# Side-chain changes in a nanobody against a Pseudomonas DUF7693 protein

An arginine on a β-strand, just past a histidine and a cysteine, was the most distinctive residue of this site on the DUF7693 domain-containing protein from Pseudomonas. Arginine offers a partner both a charged tip and a long, greasy stem. The rest of the site comprised further strands and a stretch of helix and loop near the C-terminus.

Target sequence: MTATAATVSAREAYQVLKDMALETRVISACAAADDTVSVETDGWRMVLLTQGTVLVGCQHCRSPDGRHGSLDSWQRYGTNPVALMSTWEHAQVERLLSVSQRQLHDTPV

Starting nanobody (VHH): QLQLVESGGGLVQAGGSMRLSCAASRNIRLYTVGWHRQAPGKQRELVAKIYLNKLNNADSVKGRFTISRDNTKNTVYLQMNSLKVEDTAVYYCAAEDWMEDDYYWGQGTQVTVSS

Folding the sequences together gives this model.
Amino acid sequence: MTATAATVSAREAYQVLKDMALETRVISACAAADDTVSVETDGWRMVLLTQGTVLVGCQHCRSPDGRHGSLDSWQRYGTNPVALMSTWEHAQVERLLSVSQRQLHDTPV
Amino acid sequence: QLQLVESGGGLVQAGGSMRLSCAASRNIRLYTVGWHRQAPGKQRELVAKIYLNKLNNADSVKGRFTISRDNTKNTVYLQMNSLKVEDTAVYYCAAEDWMEDDYYWGQGTQVTVSS
């Protein structure tokens, strides 16, 4: 791999979200603020956009090897990774984010 | 380039309270922002950090110091209560961009706790 402008595509970011919905990738960190939820899973870092409990988009993500994707980079194709998700995948990820927030609260160290 | 400016330090009597502020030159909502301190002759140590609503405090300050942030002002605070002479140090604000792995430091503010 030698791509100097390698980015995370909308489909690749969707695959991570799909894997989360299928629970083949486990959420290892999850924190909400305002209308976003920051998620770590298998070394991926994702900032997801929410309206209340409803997942509406993906603002940014970073792959474990340091590649990035963002709404700005995906806009030329007219697709947010969340827009690729099925109704079932939406419901699953929304449930998992809710459960993960309860279990992964801020904890002083 | 992110700039961090600490303020609020000074002289305070033991048992007193003080609030430090760390003002950022741009939005820091997706940064991990922390307070570190360095007492004379000691290594710099993490005191508290905040990322979104996750908080971490060093054991030596638990129950006494509270970190918080106001994203509308791009500012992070350290409320320090029940101050001890041992808390005397230069306090530094640091910010880590979670997405880019960039790290930035302020110039520090002196806190001196007198008995």

All complexes were modelled, so every structure and binding outcome here was predicted rather than measured. Each mutant was made from the best design so far, called the current lead, and compared with it. Numbering runs sequentially along each chain and follows no antibody scheme.

## Y to T at position 51

The binder's Y51 lay in CDR2, and its contacts were unknown because the starting design could not be placed reliably on the target. The mutant outperformed the start in silico and became the current lead. T51 only grazed the target's A29 and E40, so the benefit probably came from removing bulk.

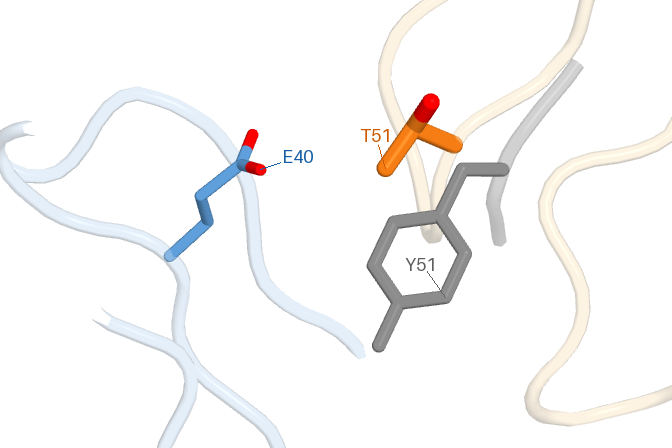
Y to T at position 51 near target E40, with the old binder laid onto the new pose, the old side chain gray, the new one orange and the target blue. The close-ups each come from a single predicted structure, whose polar contacts are dashed; only those that persist from model to model count as bonds in the text.

## R to S at position 29 and L to I at position 30

In CDR1, R29 rested against the target's A33, while L30 brushed its S38. Predicted affinity decreased, and the current lead stayed. Neither new residue kept a steady contact. Elsewhere, binder N53 lost its packing and backbone pairing with target C30, and binder M99 lost its backbone hydrogen bond to target R62. Either change may have shifted how the binder sat.

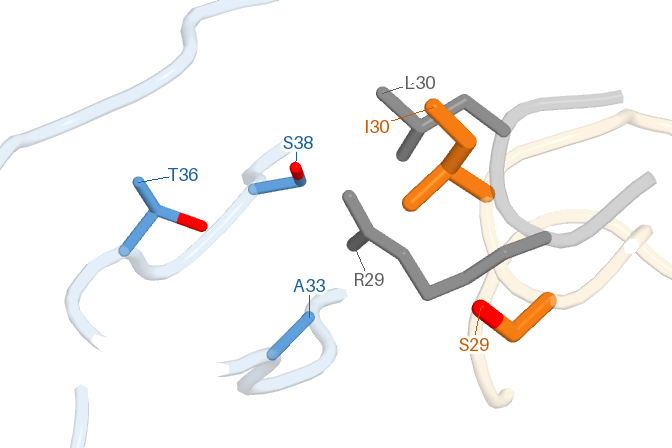
R to S at position 29 and L to I at position 30, with target A33, T36 and S38.

## K to L at position 54

K54 in CDR2 lay against the target's L104. The leucine mutant was inferior by the score and was dropped. It had no dependable pose. Although leucine might seem a natural partner for another leucine, lysine's charge or flexibility may have mattered more.

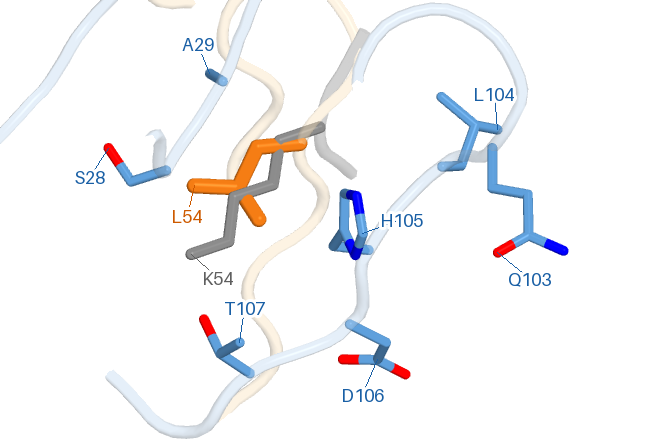
K to L at position 54, with target S28, A29 and Q103 through T107.

## L to P at position 55

L55 in CDR2 packed against the target's Q103 and H105, and its backbone hydrogen-bonded to that of target L104 and D106. The modelled interface deteriorated sharply, and leucine was retained. No trustworthy pose emerged. Proline lacks an amide hydrogen and restricts the chain's shape, which probably spoiled the backbone pairing.

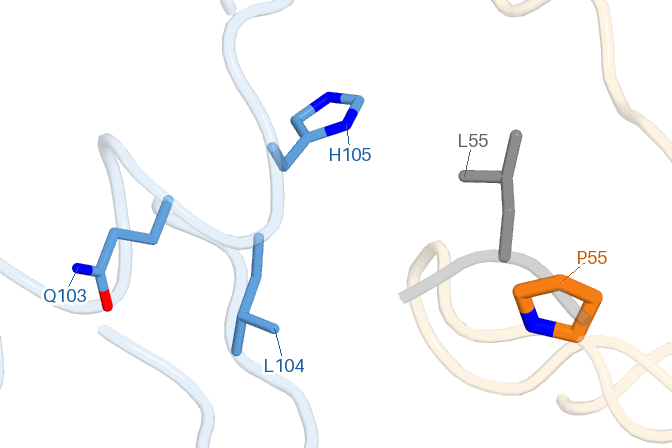
L to P at position 55, with target Q103, L104 and H105.

## M to W at position 99

M99 in CDR3 contacted the target's R45, H60, C61 and R62, and its backbone hydrogen-bonded to that last arginine. Predicted affinity increased, and this mutant became the current lead.

W99 kept those contacts, extended its packing to target V47 and H68, and added a hydrogen bond from its backbone to H68. Binder N53 also gained contact with target Q103, while binder W98 lost contact with target M46. The broad indole ring probably covered this patch of strands more fully than methionine could.

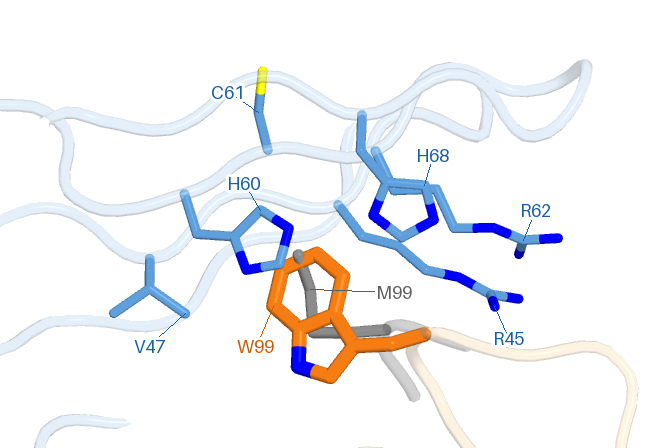
M to W at position 99, with target R45, V47, H60, C61, R62 and H68.

## N to I at position 53 and D to W at position 101

N53 in CDR2 hydrogen-bonded to the target's backbone at C30, S100, Q101 and R102. It also packed against C30, Q103 and L104 and paired backbones with L104. In CDR3, D101 formed a salt bridge with target R62.

By the model, the mutant was far less likely to bind, and it was discarded. It could not be placed with confidence. Each change removed a polar group that had a partner, so this comparison could not divide the blame.

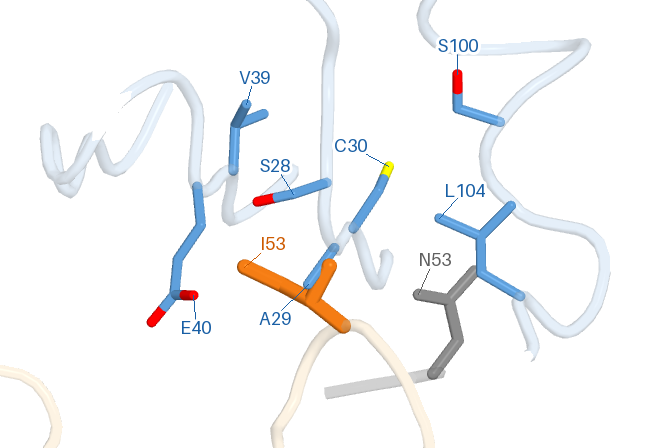
N to I at position 53, laid onto the earlier pose, with target residues including C30, S100 and L104.

## E to D at position 96

E96 in CDR3 had no lasting contact with the target. The mutant underperformed in silico, so glutamate stayed. D96 made no steady contact either, but binder W99 lost its packing against target R45. The shorter side chain may have acted indirectly by altering the loop's shape.

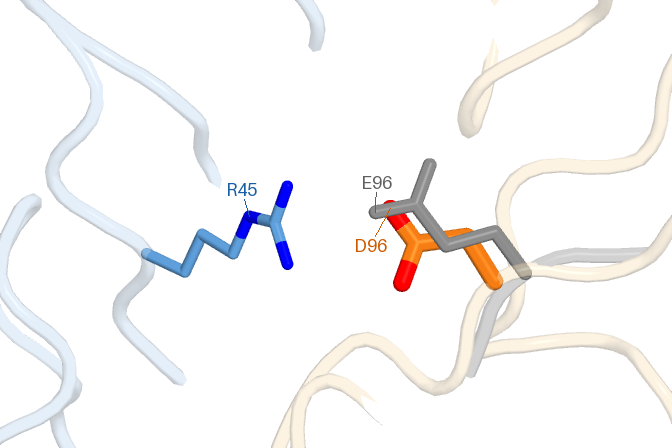
E to D at position 96, with target R45.

## D to W at position 101

The binder's D101, the salt-bridge partner of target R62, was now changed alone. Predicted affinity decreased steeply, and the current lead was kept. No reliable pose remained, probably because a bulky neutral ring could not replace the charge pairing. This change was thus enough for a large loss, which left the effect of the earlier isoleucine at binder position 53 unresolved.

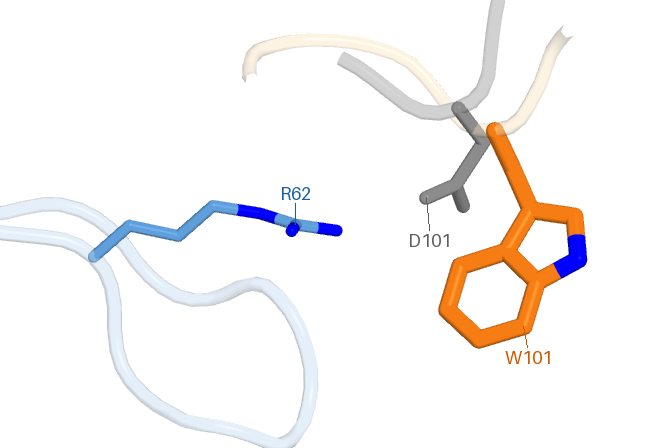
D to W at position 101, laid onto the earlier pose, with target R62.

## L to T at position 30 and N to H at position 53

Binder L30 lightly touched target S38, while binder N53 linked target C30 with the stretch from S100 to L104. The mutant was far inferior by the score and was set aside. Its placement was uncertain. Histidine may have failed to reproduce asparagine's hydrogen bonds to the target backbone, although the smaller, more polar threonine could also have contributed.

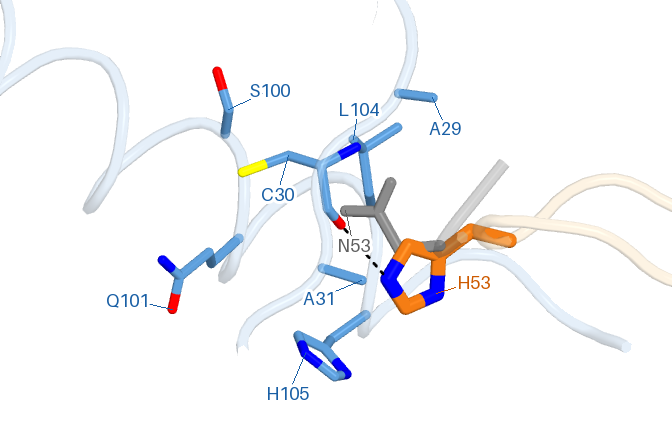
N to H at position 53, with target residues including C30, S100, Q101 and L104.

## T to Q at position 51 and N to D at position 57

Both CDR2 residues made only glancing contacts, T51 with the target's A29 and E40, and N57 with its P108 and V109. The modelled interface deteriorated greatly, and neither change was kept. No convincing pose was found. Glutamine may have crowded position 51, but its effect could not be separated from that of the new charge at position 57.

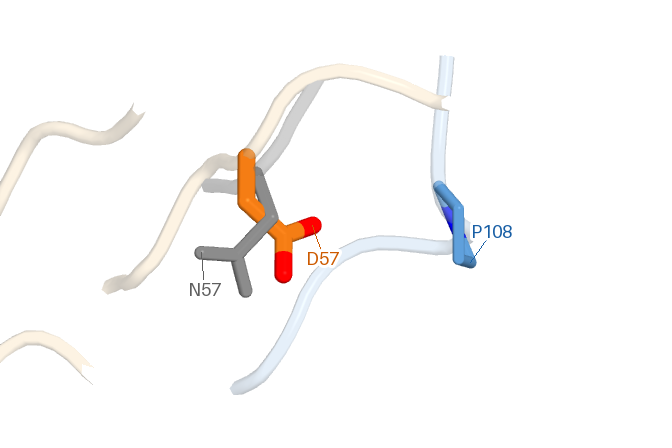
N to D at position 57, laid onto the earlier pose, with target P108.

## T to F at position 51 and W to M at position 99

Binder T51 skimmed target A29 and E40, and binder W99 covered the patch around target H60, R62 and H68. This mutant underperformed badly in silico and was dropped. It lacked a credible pose, whereas an earlier lead with M99, identical except for its T51, had one. That implicated phenylalanine and suggested, as the starting tyrosine had, that position 51 had little room for a ring.

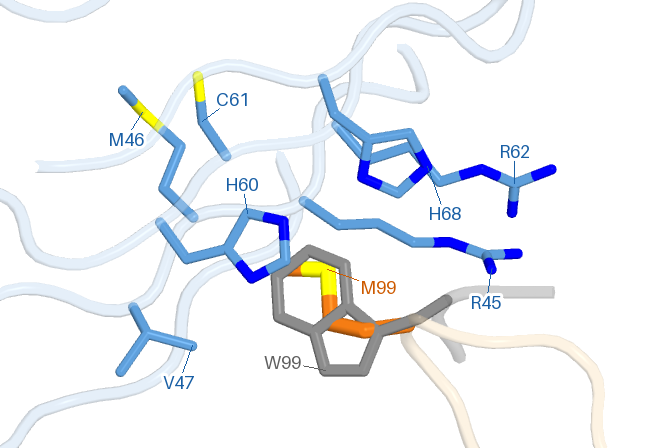
W to M at position 99, with target R45, M46, V47, H60, C61, R62 and H68.

## K to D at position 54

In the current lead, K54 leaned on the target's A29. With aspartate, the binder was much less likely to bind by the model, so lysine stayed. The mutant had no well-defined pose. Removing the positive charge had hurt and reversing it hurt greatly, which suggested an electrostatic role, perhaps involving the target's nearby D106, although no salt bridge was seen.

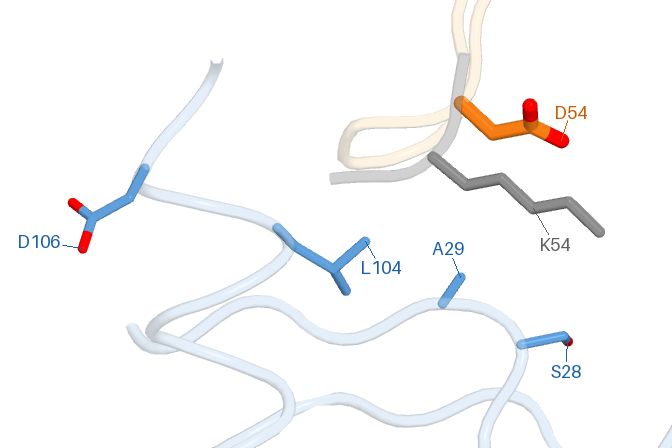
K to D at position 54, with target S28, A29, L104 and D106.

## D to F at position 97

D97 in CDR3 made only marginal contact with the target's R45. Predicted affinity decreased markedly, and the change was rejected. The mutant could not be positioned reliably. So faint a contact did not explain so large a loss, though aspartate may have supported the loop's shape or complemented the target's arginines from a distance.

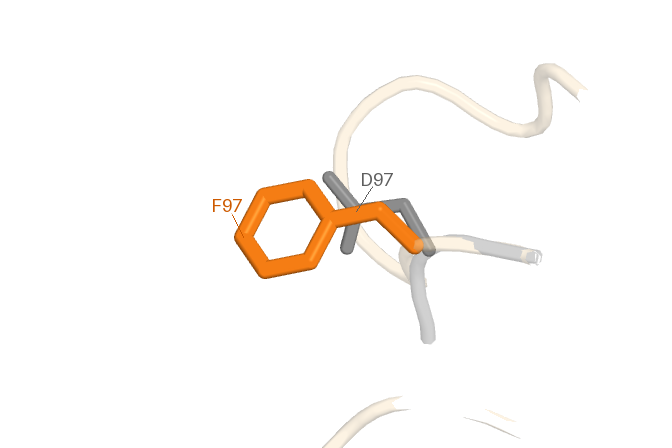
D to F at position 97, laid onto the earlier pose, with no target residue close enough to draw.

## R to H at position 29

R29 in CDR1 now lay against the target's A33 and hydrogen-bonded to its S38. The mutant was superior by the score and became the current lead.

H29 kept the packing without the hydrogen bond, and the backbone of binder W98 gained a hydrogen bond to target R62. Binder N53 lost its bonds to the target backbone at R102 and L104, along with its contact with Q103. The compact ring may have let the binder settle differently, but these mixed shifts did not clearly explain the gain.

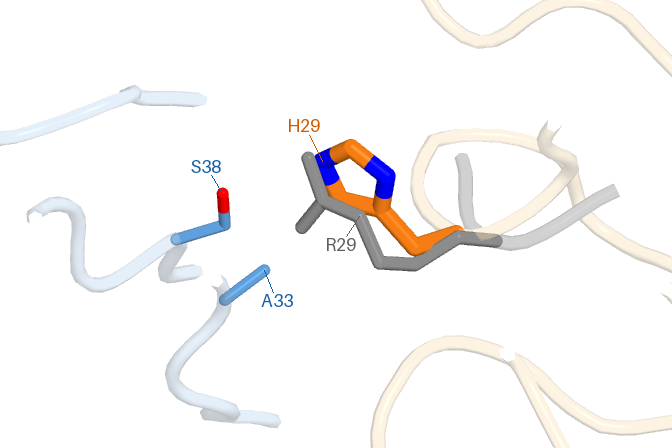
R to H at position 29, with target A33 and S38.

## W to T at position 99

Binder W99 spread across the target's R45, V47, H60, C61, R62 and H68, with a hydrogen bond from its backbone to H68. The modelled interface deteriorated severely, and tryptophan was retained. T99 reached only target H60, and the neighbouring binder W98 lost its backbone hydrogen bonds to target R45 and R62. Threonine was probably too small to cover the patch or hold the loop against it.

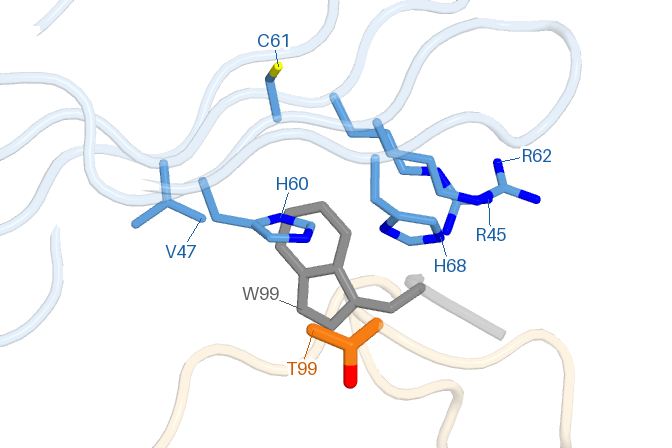
W to T at position 99, with target R45, V47, H60, C61, R62 and H68.

## N to T at position 56 and E to Y at position 100

N56 in CDR2 grazed the target's D106 and T107, and E100 in CDR3 just reached its H68. In silico, the mutant outperformed the current lead, and both changes were carried forward.

T56 had no steady contact, whereas Y100 packed against target H68. Binder W98 regained contact with target M46, and binder D101 added a salt bridge to target R45. An aromatic ring against histidine was a plausible source of the gain, but neither change was tested alone.

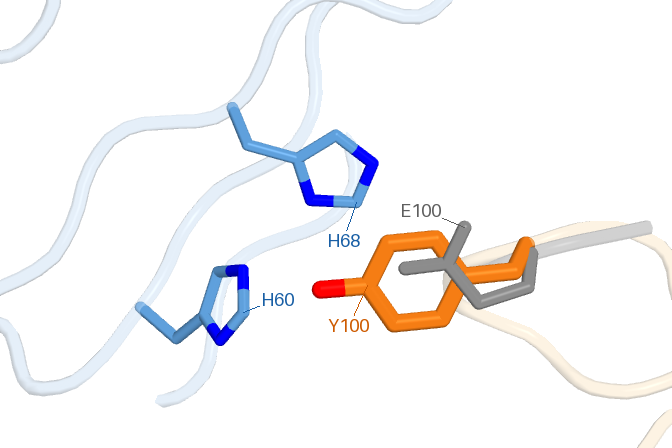
E to Y at position 100, with target H60 and H68.

## W to L at position 98

W98 in CDR3 lay across the target's S38, V39, R45 and M46, and its backbone hydrogen-bonded to target R45 and R62. By the score, the mutant was far inferior, and it was not kept. No reliable pose was obtained. Leucine preserved hydrophobic character but probably lacked the flat area needed to span these strands.

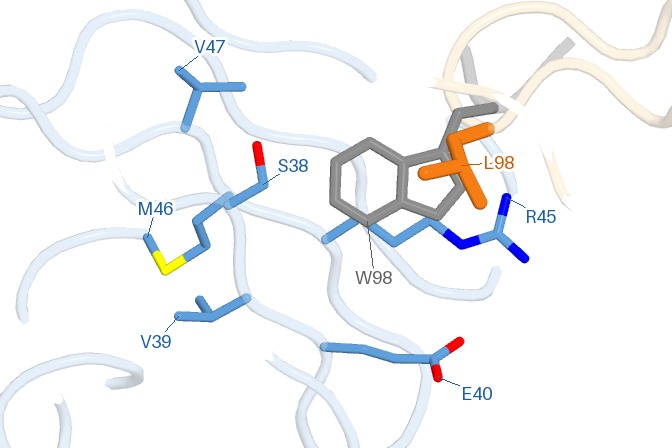
W to L at position 98, with target S38, V39, E40, R45, M46 and V47.

## The final design

The best design differed from the start by carrying H29, T51, T56, W99 and Y100. It far outperformed the start in silico, and its interface was predicted with confidence.

Final sequence: QLQLVESGGGLVQAGGSMRLSCAASRNIHLYTVGWHRQAPGKQRELVAKITLNKLTNADSVKGRFTISRDNTKNTVYLQMNSLKVEDTAVYYCAAEDWWYDDYYWGQGTQVTVSS

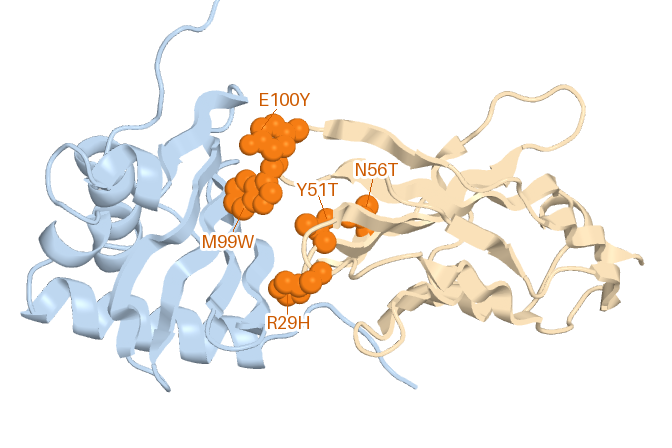
The whole final complex, with the target pale blue, the binder pale orange and the side chains that differ from the start as orange spheres.

## What this target wants from a binder

The predictions favored a CDR3 with broad aromatic side chains followed by an acid. Binder W98 and W99 covered the strands around target R45 and R62, binder Y100 lay against target H68, and binder D101 paired with those arginines.

In CDR2, the favored design placed hydrophobic L52 against target A29 to A31, S38 and V39, and L55 against target H105. The amide of binder N53 hydrogen-bonded to the target backbone at C30 and S100. However, L52 was never varied, and N53 never alone. The model also preferred a small threonine at position 51 and a positive lysine at 54. In CDR1, it favored histidine over arginine at 29, against target A31 and A33, while binder L30 rested on target V47.

The changes to avoid, by these predictions, were smaller side chains at binder positions 98 or 99, aromatic bulk at 51, loss of the lysine at 54, proline at 55, and large rings in place of the aspartates at 97 or 101. Even shortening E96, which had no steady target contact, lowered predicted affinity.